# Side-chain swaps in a minibinder against Imm1

The target is the immunity protein Imm1 from Pseudomonadota.

Target sequence: MYADDFDGENDVANLDELIEFLDRRPAFNANNFTLTFEEDGFPQLNIFLKNEIAVVYYMDAGENFVSRGKSQEDAVETFYENKLGGEVKLAKSCVVGKDEAIEAAKQFFSTKKRPDVLSWDEL

Starting binder sequence: RRKTRREVAALLRVIISFQNAKFYSEEERARTLAESIEEAKDDPRILRRIEPAYEKMTAKLEAAQQ

Folding the sequences together gives this model.
Amino acid sequence: MYADDFDGENDVANLDELIEFLDRRPAFNANNFTLTFEEDGFPQLNIFLKNEIAVVYYMDAGENFVSRGKSQEDAVETFYENKLGGEVKLAKSCVVGKDEAIEAAKQFFSTKKRPDVLSWDEL
Amino acid sequence: RRKTRREVAALLRVIISFQNAKFYSEEERARTLAESIEEAKDDPRILRRIEPAYEKMTAKLEAAQQ
């Protein structure tokens, strides 16, 4: 599986490599993961992660989804697109736990499909 | 051939700007689209995904504002 983060392009061949890769926090106690099996980058699982929280996107063939969190607060959380910053403000309503995002990545690796451990909103 | 990170990220930036439209001006979303097209211009497979996503999200945004 193709796997990109703040430090660049990687290849992940098995679940143990995926788990180790998903533990990387190059800056801000954060990362941004881009996971795909396809050379054109889709379907893609994209994970913004910092500290104990994440926001997850699933993008496939013009059908795009974002994780549904528990917060109904009309506010944003700041995430980072790269190790130099690149601040991205995402709605708190989309925020899920780190462990849920990691489980979603494991499911995506195993099934090549949109993970069902998360609830999703279609975009 | 592997995608470039910038070209793949271009679509996501468009999606984020429209998903969070109340935190972004119309001018900011237009600028994000233009920058995303420029970053992806050398990859027709990425460009082909940006335009349909933009159209779909623009229609959703217009419907929500009515």

All structures and effects on binding are computed predictions, and none has been tested by experiment.

## 1. p.Leu11Asn and p.Gln19Met

Together, these helix 1 swaps are predicted to be severely damaging. In the starting binder, Leu11 rests against target Phe42, while Gln19 hydrogen-bonds to target Tyr57 and touches Val66 and Leu123. The variant cannot be placed reliably, and either swap could be responsible. The starting sequence remains the working design.

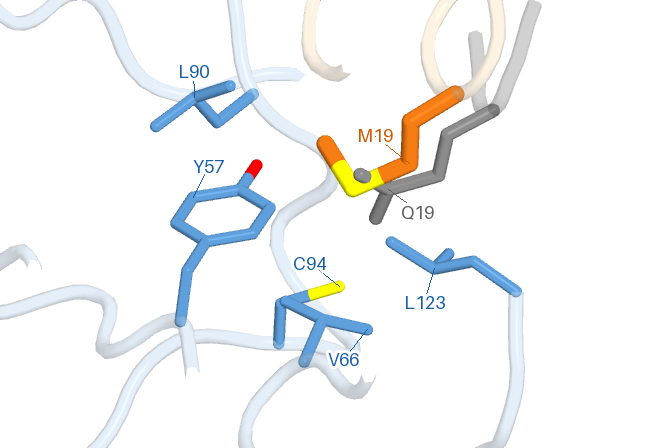
The p.Gln19Met swap near target Tyr57, Val66 and Leu123, with the old side chain gray, the new one orange and target residues blue. In every panel, a dashed line is a polar contact in that particular model; the text goes by what most predictions agree on, which may be fewer bonds.

## 2. p.Arg2Pro and p.Lys60Ser

This pair is predicted to be tolerated, without gain, and is not kept. Binder Pro2 retains contact with target Tyr2 and meets Thr36 and Glu39, but lacks arginine's salt bridges to Glu9 and Asp11. Ser60 gives up lysine's hold on target Leu123. A new salt bridge from binder Arg1 to target Glu9 may partly compensate.

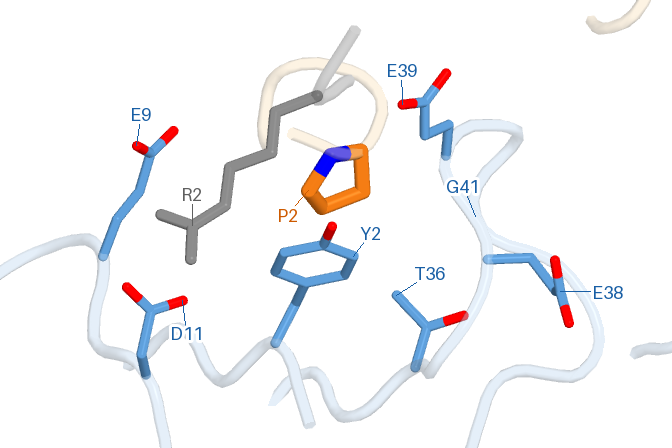
The p.Arg2Pro swap among target Tyr2, Glu9, Asp11, Thr36 and Glu39.

## 3. p.Arg49Leu

With this helix 3 swap the design is more likely to bind, by the model, and becomes the working design. Arg49 pairs with target Asp40 and lies against Phe42; leucine keeps Phe42 and adds Ala61, while binder Arg45 takes over the salt bridge. A nonpolar side chain probably suits these nonpolar neighbors better.

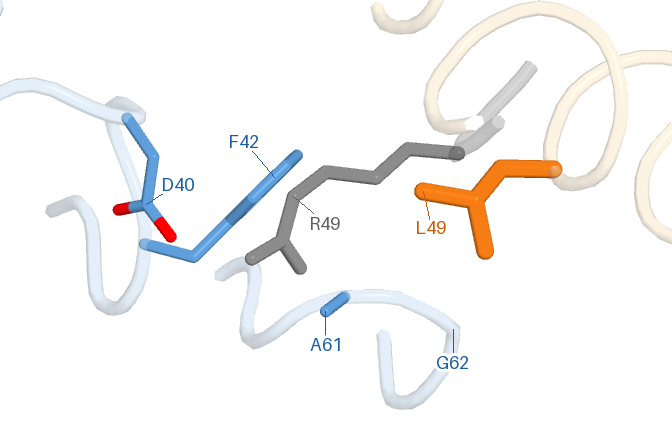
The p.Arg49Leu swap beside target Asp40, Phe42 and Ala61.

## 4. p.Arg2His and p.Leu49Val

The model finds this combination damaging, and it is dropped. In the working design, Arg2 touches target Tyr2 and Glu9 and pairs with Asp4, whereas histidine only grazes Glu9. The shorter Val49 reaches target Ala61 but no longer Phe42. Either loss could matter.

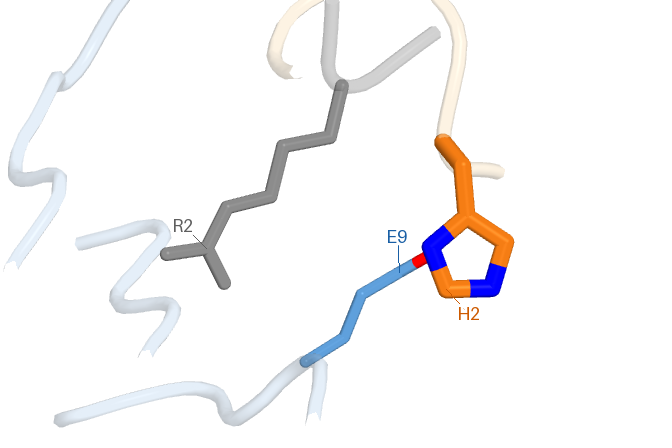
The p.Arg2His swap near target Glu9, with the old binder overlaid on the new pose.

## 5. p.Ile16Arg

Arginine at this helix 1 position makes predicted binding far less likely. Ile16 nestles among target Phe48, Tyr57, Val88 and Leu90, and the variant has no dependable placement. A long, charged side chain is presumably hard to bury in this hydrophobic patch, so isoleucine stays.

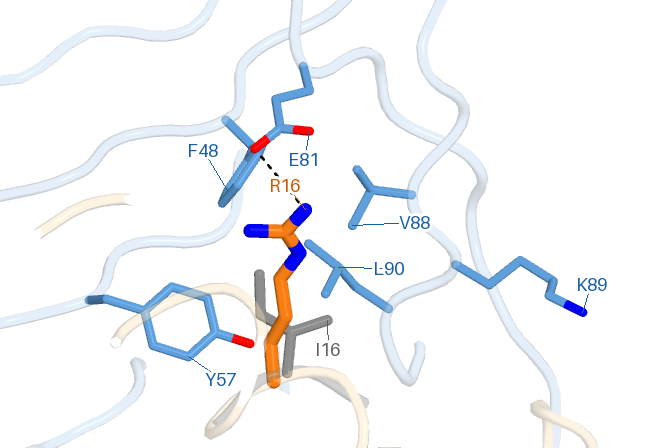
The p.Ile16Arg swap amid target Phe48, Tyr57, Val88 and Leu90.

## 6. p.Val8Ile and p.Gln19Leu

These helix 1 swaps are predicted to be strongly damaging and are discarded. Val8 contacts target Phe42 and Gln44, and Gln19 hydrogen-bonds to target Tyr57; the variant's position is uncertain. As in design 1, binder position 19 loses its amide, which suggests that the hydrogen bond matters, although neither design isolates it.

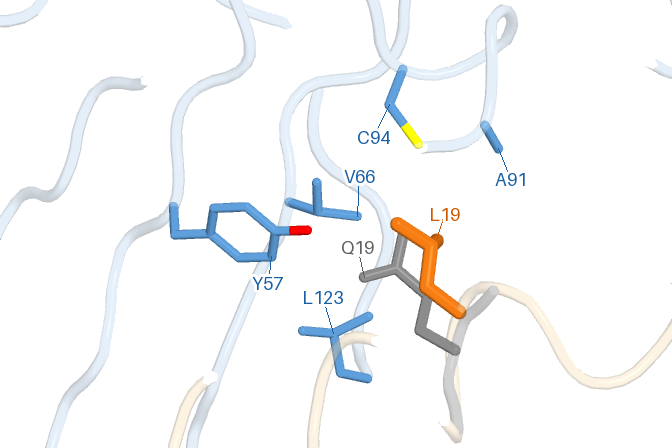
The p.Gln19Leu swap near target Tyr57, Val66 and Leu123.

## 7. p.Leu11Val

By the model, valine leaves the design less likely to bind, and Leu11 is retained. Both side chains touch target Phe42, although binder Phe23 loses contact with target Ala91. The contacts explain little, but valine's shorter reach and lower helix propensity may contribute.

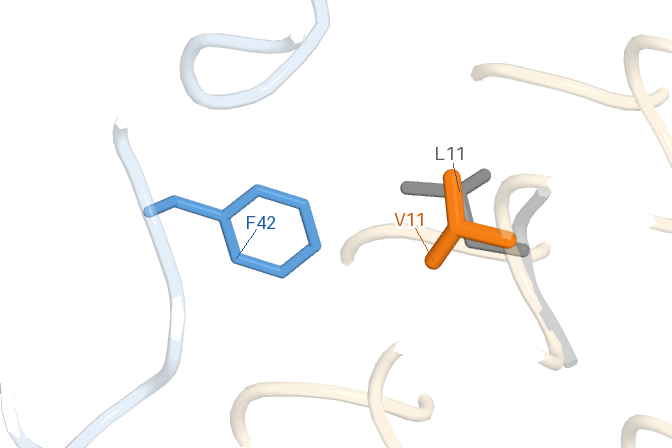
The p.Leu11Val swap next to target Phe42.

## 8. p.Tyr24Gln

This swap, in the loop after helix 1, is predicted to be highly damaging and is rejected. Tyr24 lies along target Lys89 and hydrogen-bonds to its backbone. With glutamine, no convincing complex emerges, so a polar group without the ring appears insufficient.

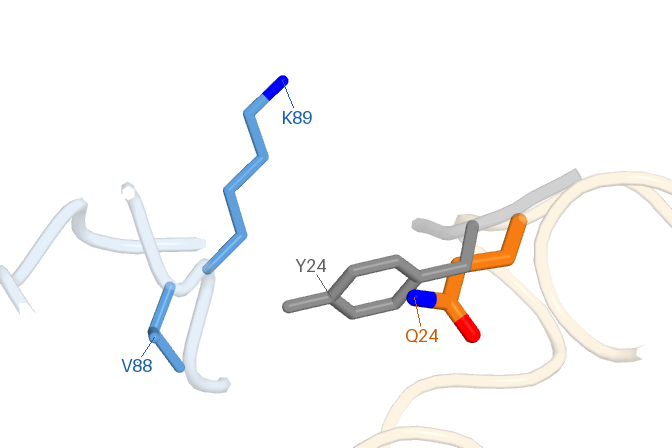
The p.Tyr24Gln swap beside target Val88 and Lys89.

## 9. p.Asn20His

The histidine variant is much less likely to bind, by the model, and is set aside. From helix 1, Asn20 touches target Leu90 and hydrogen-bonds to the backbone of Ala91. The variant cannot be positioned with confidence, perhaps because the larger ring cannot reproduce the small amide's geometry.

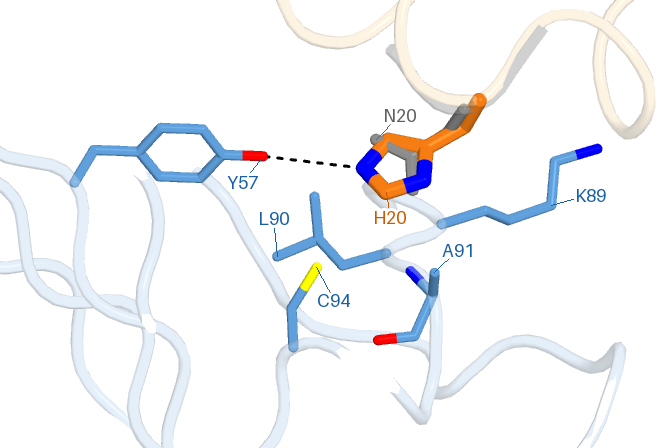
The p.Asn20His swap near target Leu90 and Ala91.

## 10. p.Tyr24Trp

Tryptophan in the binder loop is predicted to be severely damaging, so tyrosine stays. Whereas Tyr24 engages target Lys89, the variant yields no trustworthy arrangement. Aromatic character alone seems inadequate, since the indole is bulkier and holds its hydrogen-bond donor in a different place.

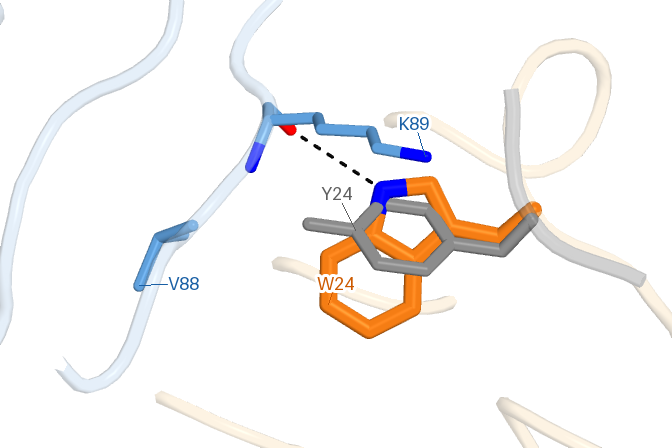
The p.Tyr24Trp swap beside target Val88 and Lys89.

## 11. p.Leu49Gln

Predicted binding becomes less likely with glutamine, and Leu49 remains. Gln49 preserves the contacts with target Phe42 and Ala61 and adds a hydrogen bond to the Gly62 backbone. That bond may not repay the cost of stripping water from an amide on a nonpolar surface.

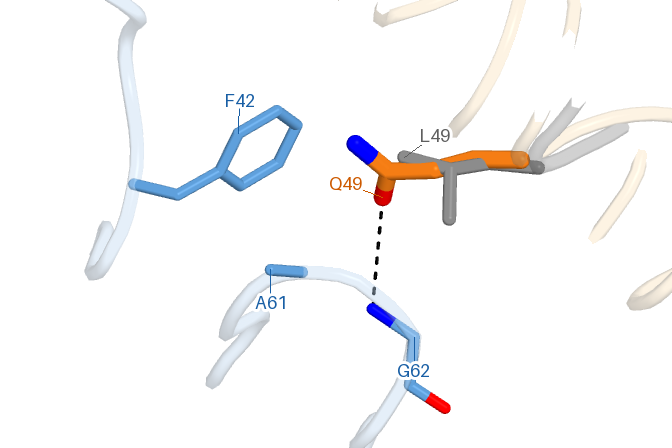
The p.Leu49Gln swap among target Phe42, Ala61 and Gly62.

## 12. p.Arg45Leu and p.Met57Leu

These helix 3 swaps are predicted to be advantageous and enter the working design. Position 45 exchanges a salt bridge with target Asp40 for contact with Phe42. Leu57 settles against target Leu123, which methionine only brushes, and binder Lys56 gains a salt bridge to target Glu122. Better nonpolar packing is a plausible cause, but neither swap can be credited alone.

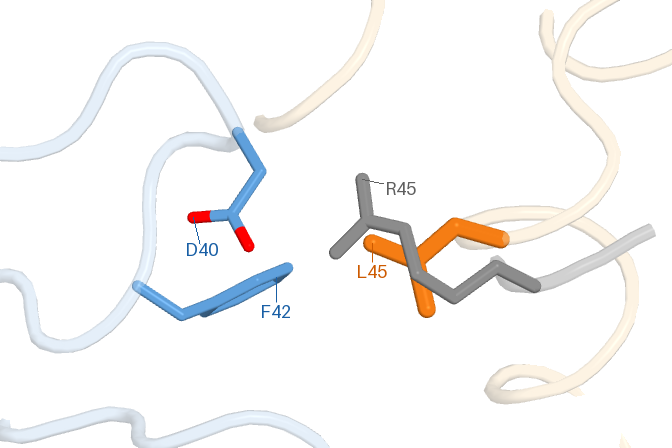
The p.Arg45Leu swap near target Asp40 and Phe42.

## 13. p.Tyr54Lys

Lysine at this helix 3 position makes the design more likely to bind, by the model, and is carried forward. Neither residue contacts the target consistently, so the contacts offer no explanation. A longer-range attraction to the acidic target is one possibility.

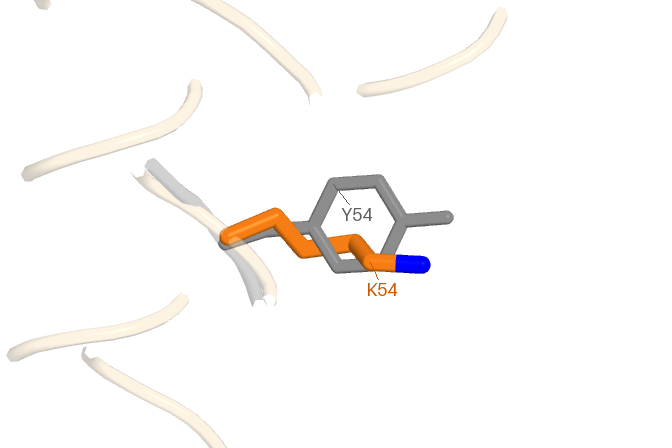
The p.Tyr54Lys swap, with no target residue close enough to be drawn.

## 14. p.Arg2Glu

This charge reversal is predicted to be strongly damaging, and the working design is unchanged. Arg2 touches target Tyr2 and Glu9, pairs with Asp4 and hydrogen-bonds to the Asn10 backbone. Glu2 instead bonds through its own backbone to target Glu9, with the negative side chains close together. Repulsion in this arrangement probably adds to the loss of arginine's contacts.

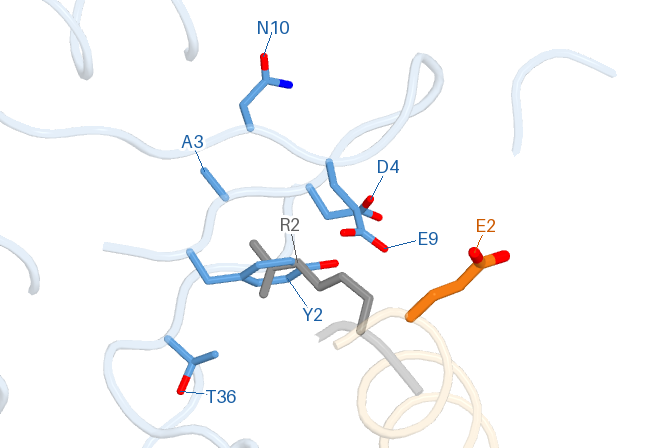
The p.Arg2Glu swap among target Tyr2, Asp4, Glu9 and Asn10.

## 15. p.Val8Phe, p.Leu12Glu and p.Phe23Val

The model makes this design far less likely to bind, and it is not retained. Of Leu12's target partners, Asn46, Phe48, Tyr57 and Met59, glutamate keeps only Met59. Val23 touches target Val76 and Lys89 but lacks phenylalanine's contacts with Asp74 and Ala75 and its backbone hydrogen bond to Lys89. Phe8 scarcely reaches target Gln44. Placing a charge at the largely hydrophobic position 12 is a likely problem, though the effects are inseparable.

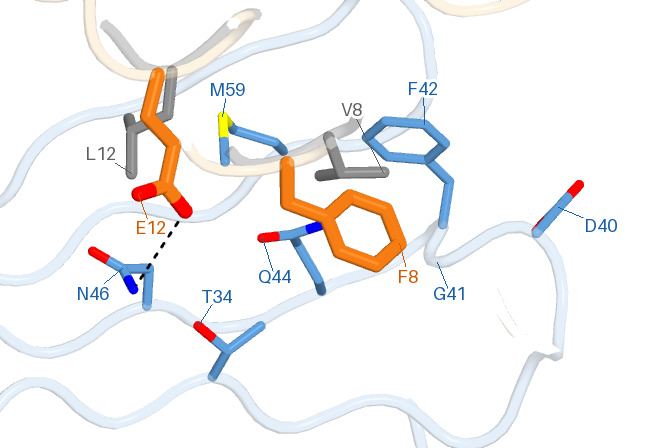
The p.Leu12Glu and p.Val8Phe swaps near target Phe42, Gln44, Asn46 and Met59.

## 16. p.Arg2Glu, p.Val8Asn and p.Pro52Glu

This combination is predicted to be advantageous and becomes the working design. Glu2 gives up arginine's contacts but now has no persistent approach to target Glu9. Asn8 hydrogen-bonds to the backbone of target Asp40, whereas valine only skims Gln44 and Met59. Neither residue at position 52 holds the target, though removing proline may steady helix 3.

Elsewhere, binder Ile15 and Phe23 gain contacts with target Met59 and Ala91, respectively, while binder Leu45 loses target Asp40 and Phe42. The contrast with design 14 suggests that the effect of Glu2 depends on the accompanying swaps, whose separate contributions are unknown.

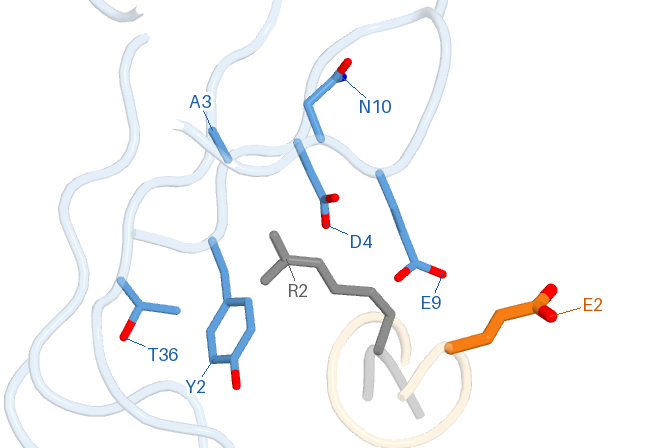
The p.Arg2Glu swap shown with target Tyr2, Asp4, Glu9 and Asn10.

## 17. p.Ala9Asp

The model treats this helix 1 swap as tolerated, and it is not adopted. Ala9 has no lasting target contact, and aspartate merely brushes target Thr34, while binder Lys22 loses its packing against target Asp74. Position 9 seems peripheral enough to accept a charge.

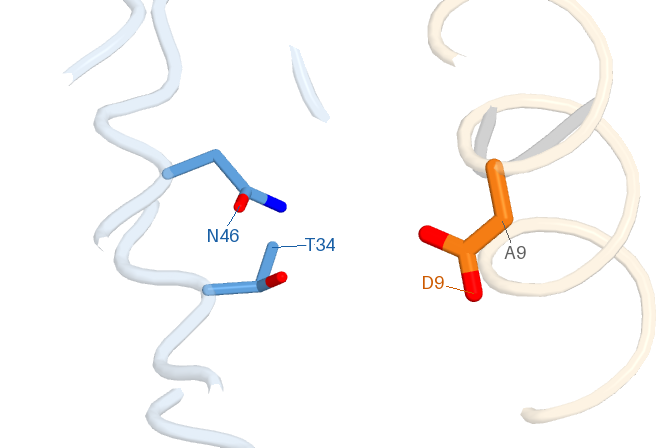
The p.Ala9Asp swap near target Thr34 and Asn46.

## 18. p.Tyr24Phe

Removing the tyrosine hydroxyl is predicted to be damaging, so Tyr24 stays. Phe24 loses the hydrogen bond to target Lys89 and hardly meets that residue, and binder Phe23 also loses its backbone bond to it. The penalty is milder than with glutamine or tryptophan, suggesting that both ring shape and hydroxyl contribute.

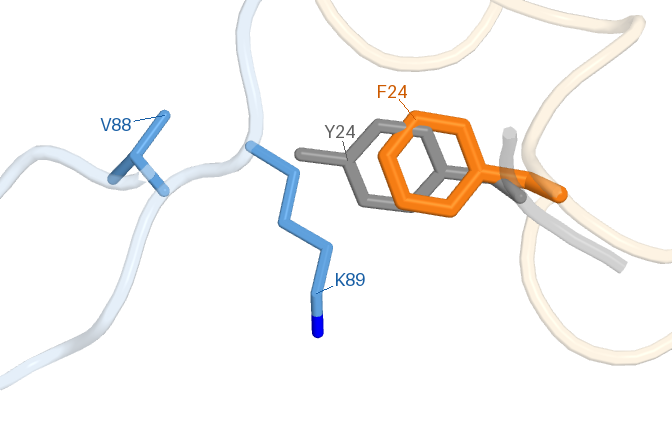
The p.Tyr24Phe swap beside target Val88 and Lys89.

## 19. p.Ser17Val

With valine the design is about as likely to bind, by the model, and serine is kept. Neither side chain engages the target steadily from this helix 1 position, which probably explains the indifference.

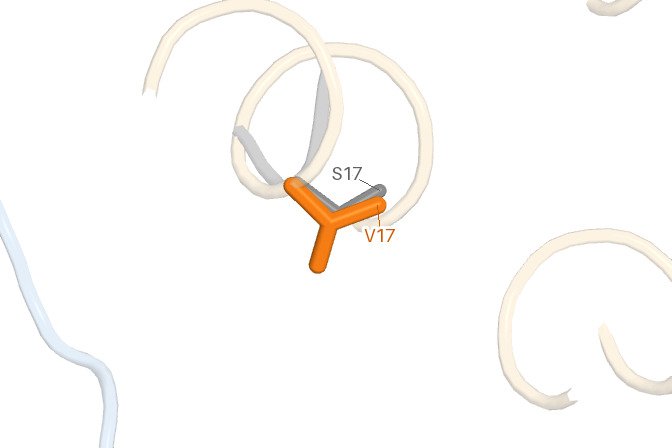
The p.Ser17Val swap, with no target residue near enough to be drawn.

## Sequence and interface preferences

Design 16 is the best overall and is far more likely to bind than the start, by the model, with a confidently predicted interface. It carries p.Arg2Glu, p.Val8Asn, p.Arg45Leu, p.Arg49Leu, p.Pro52Glu, p.Tyr54Lys and p.Met57Leu.

Final binder sequence: REKTRRENAALLRVIISFQNAKFYSEEERARTLAESIEEAKDDPLILRLIEEAKEKLTAKLEAAQQ

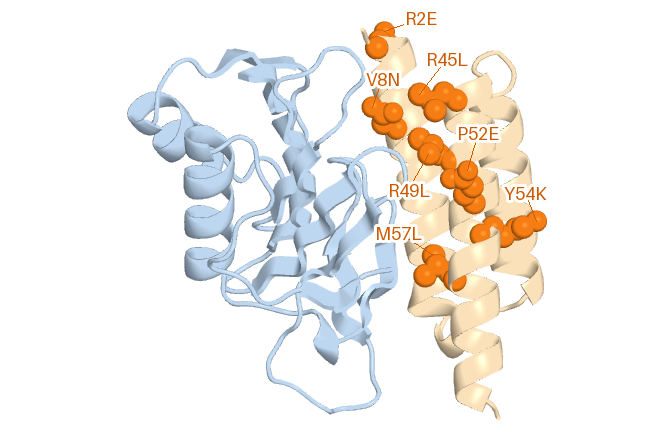
The whole final complex, with the target pale blue, the binder pale orange and side chains that differ from the start as orange spheres.

The predictions favor a hydrophobic face on binder helix 1, where Leu11, Leu12, Ile15 and Ile16 cover target Phe42, Phe48, Tyr57, Met59, Val88 and Leu90. Beside it, they favor precisely sized hydrogen-bonding groups: binder Gln19 for target Tyr57, and binder Asn20 and Tyr24 for the backbones of target Ala91 and Lys89. Binder Phe23 extends the packing to target Val76, and binder Arg5, Arg13 and Lys22 pair with the target's acidic residues.

On helix 3, leucine is preferred at position 49, against target Phe42 and Ala61. Lys54 helps without direct contact, while binder Leu45, Leu57, Asn8 and Glu52 are supported only in combination. Binder positions 9 and 17 accept the swaps tried.

The predictions argue against placing charge in the hydrophobic face, shortening binder Leu11, replacing binder Asn20 or Tyr24, or holding an acidic side chain near target Glu9. Overall, they favor nonpolar side chains on the target's nonpolar surface, even where a polar alternative offers an extra hydrogen bond.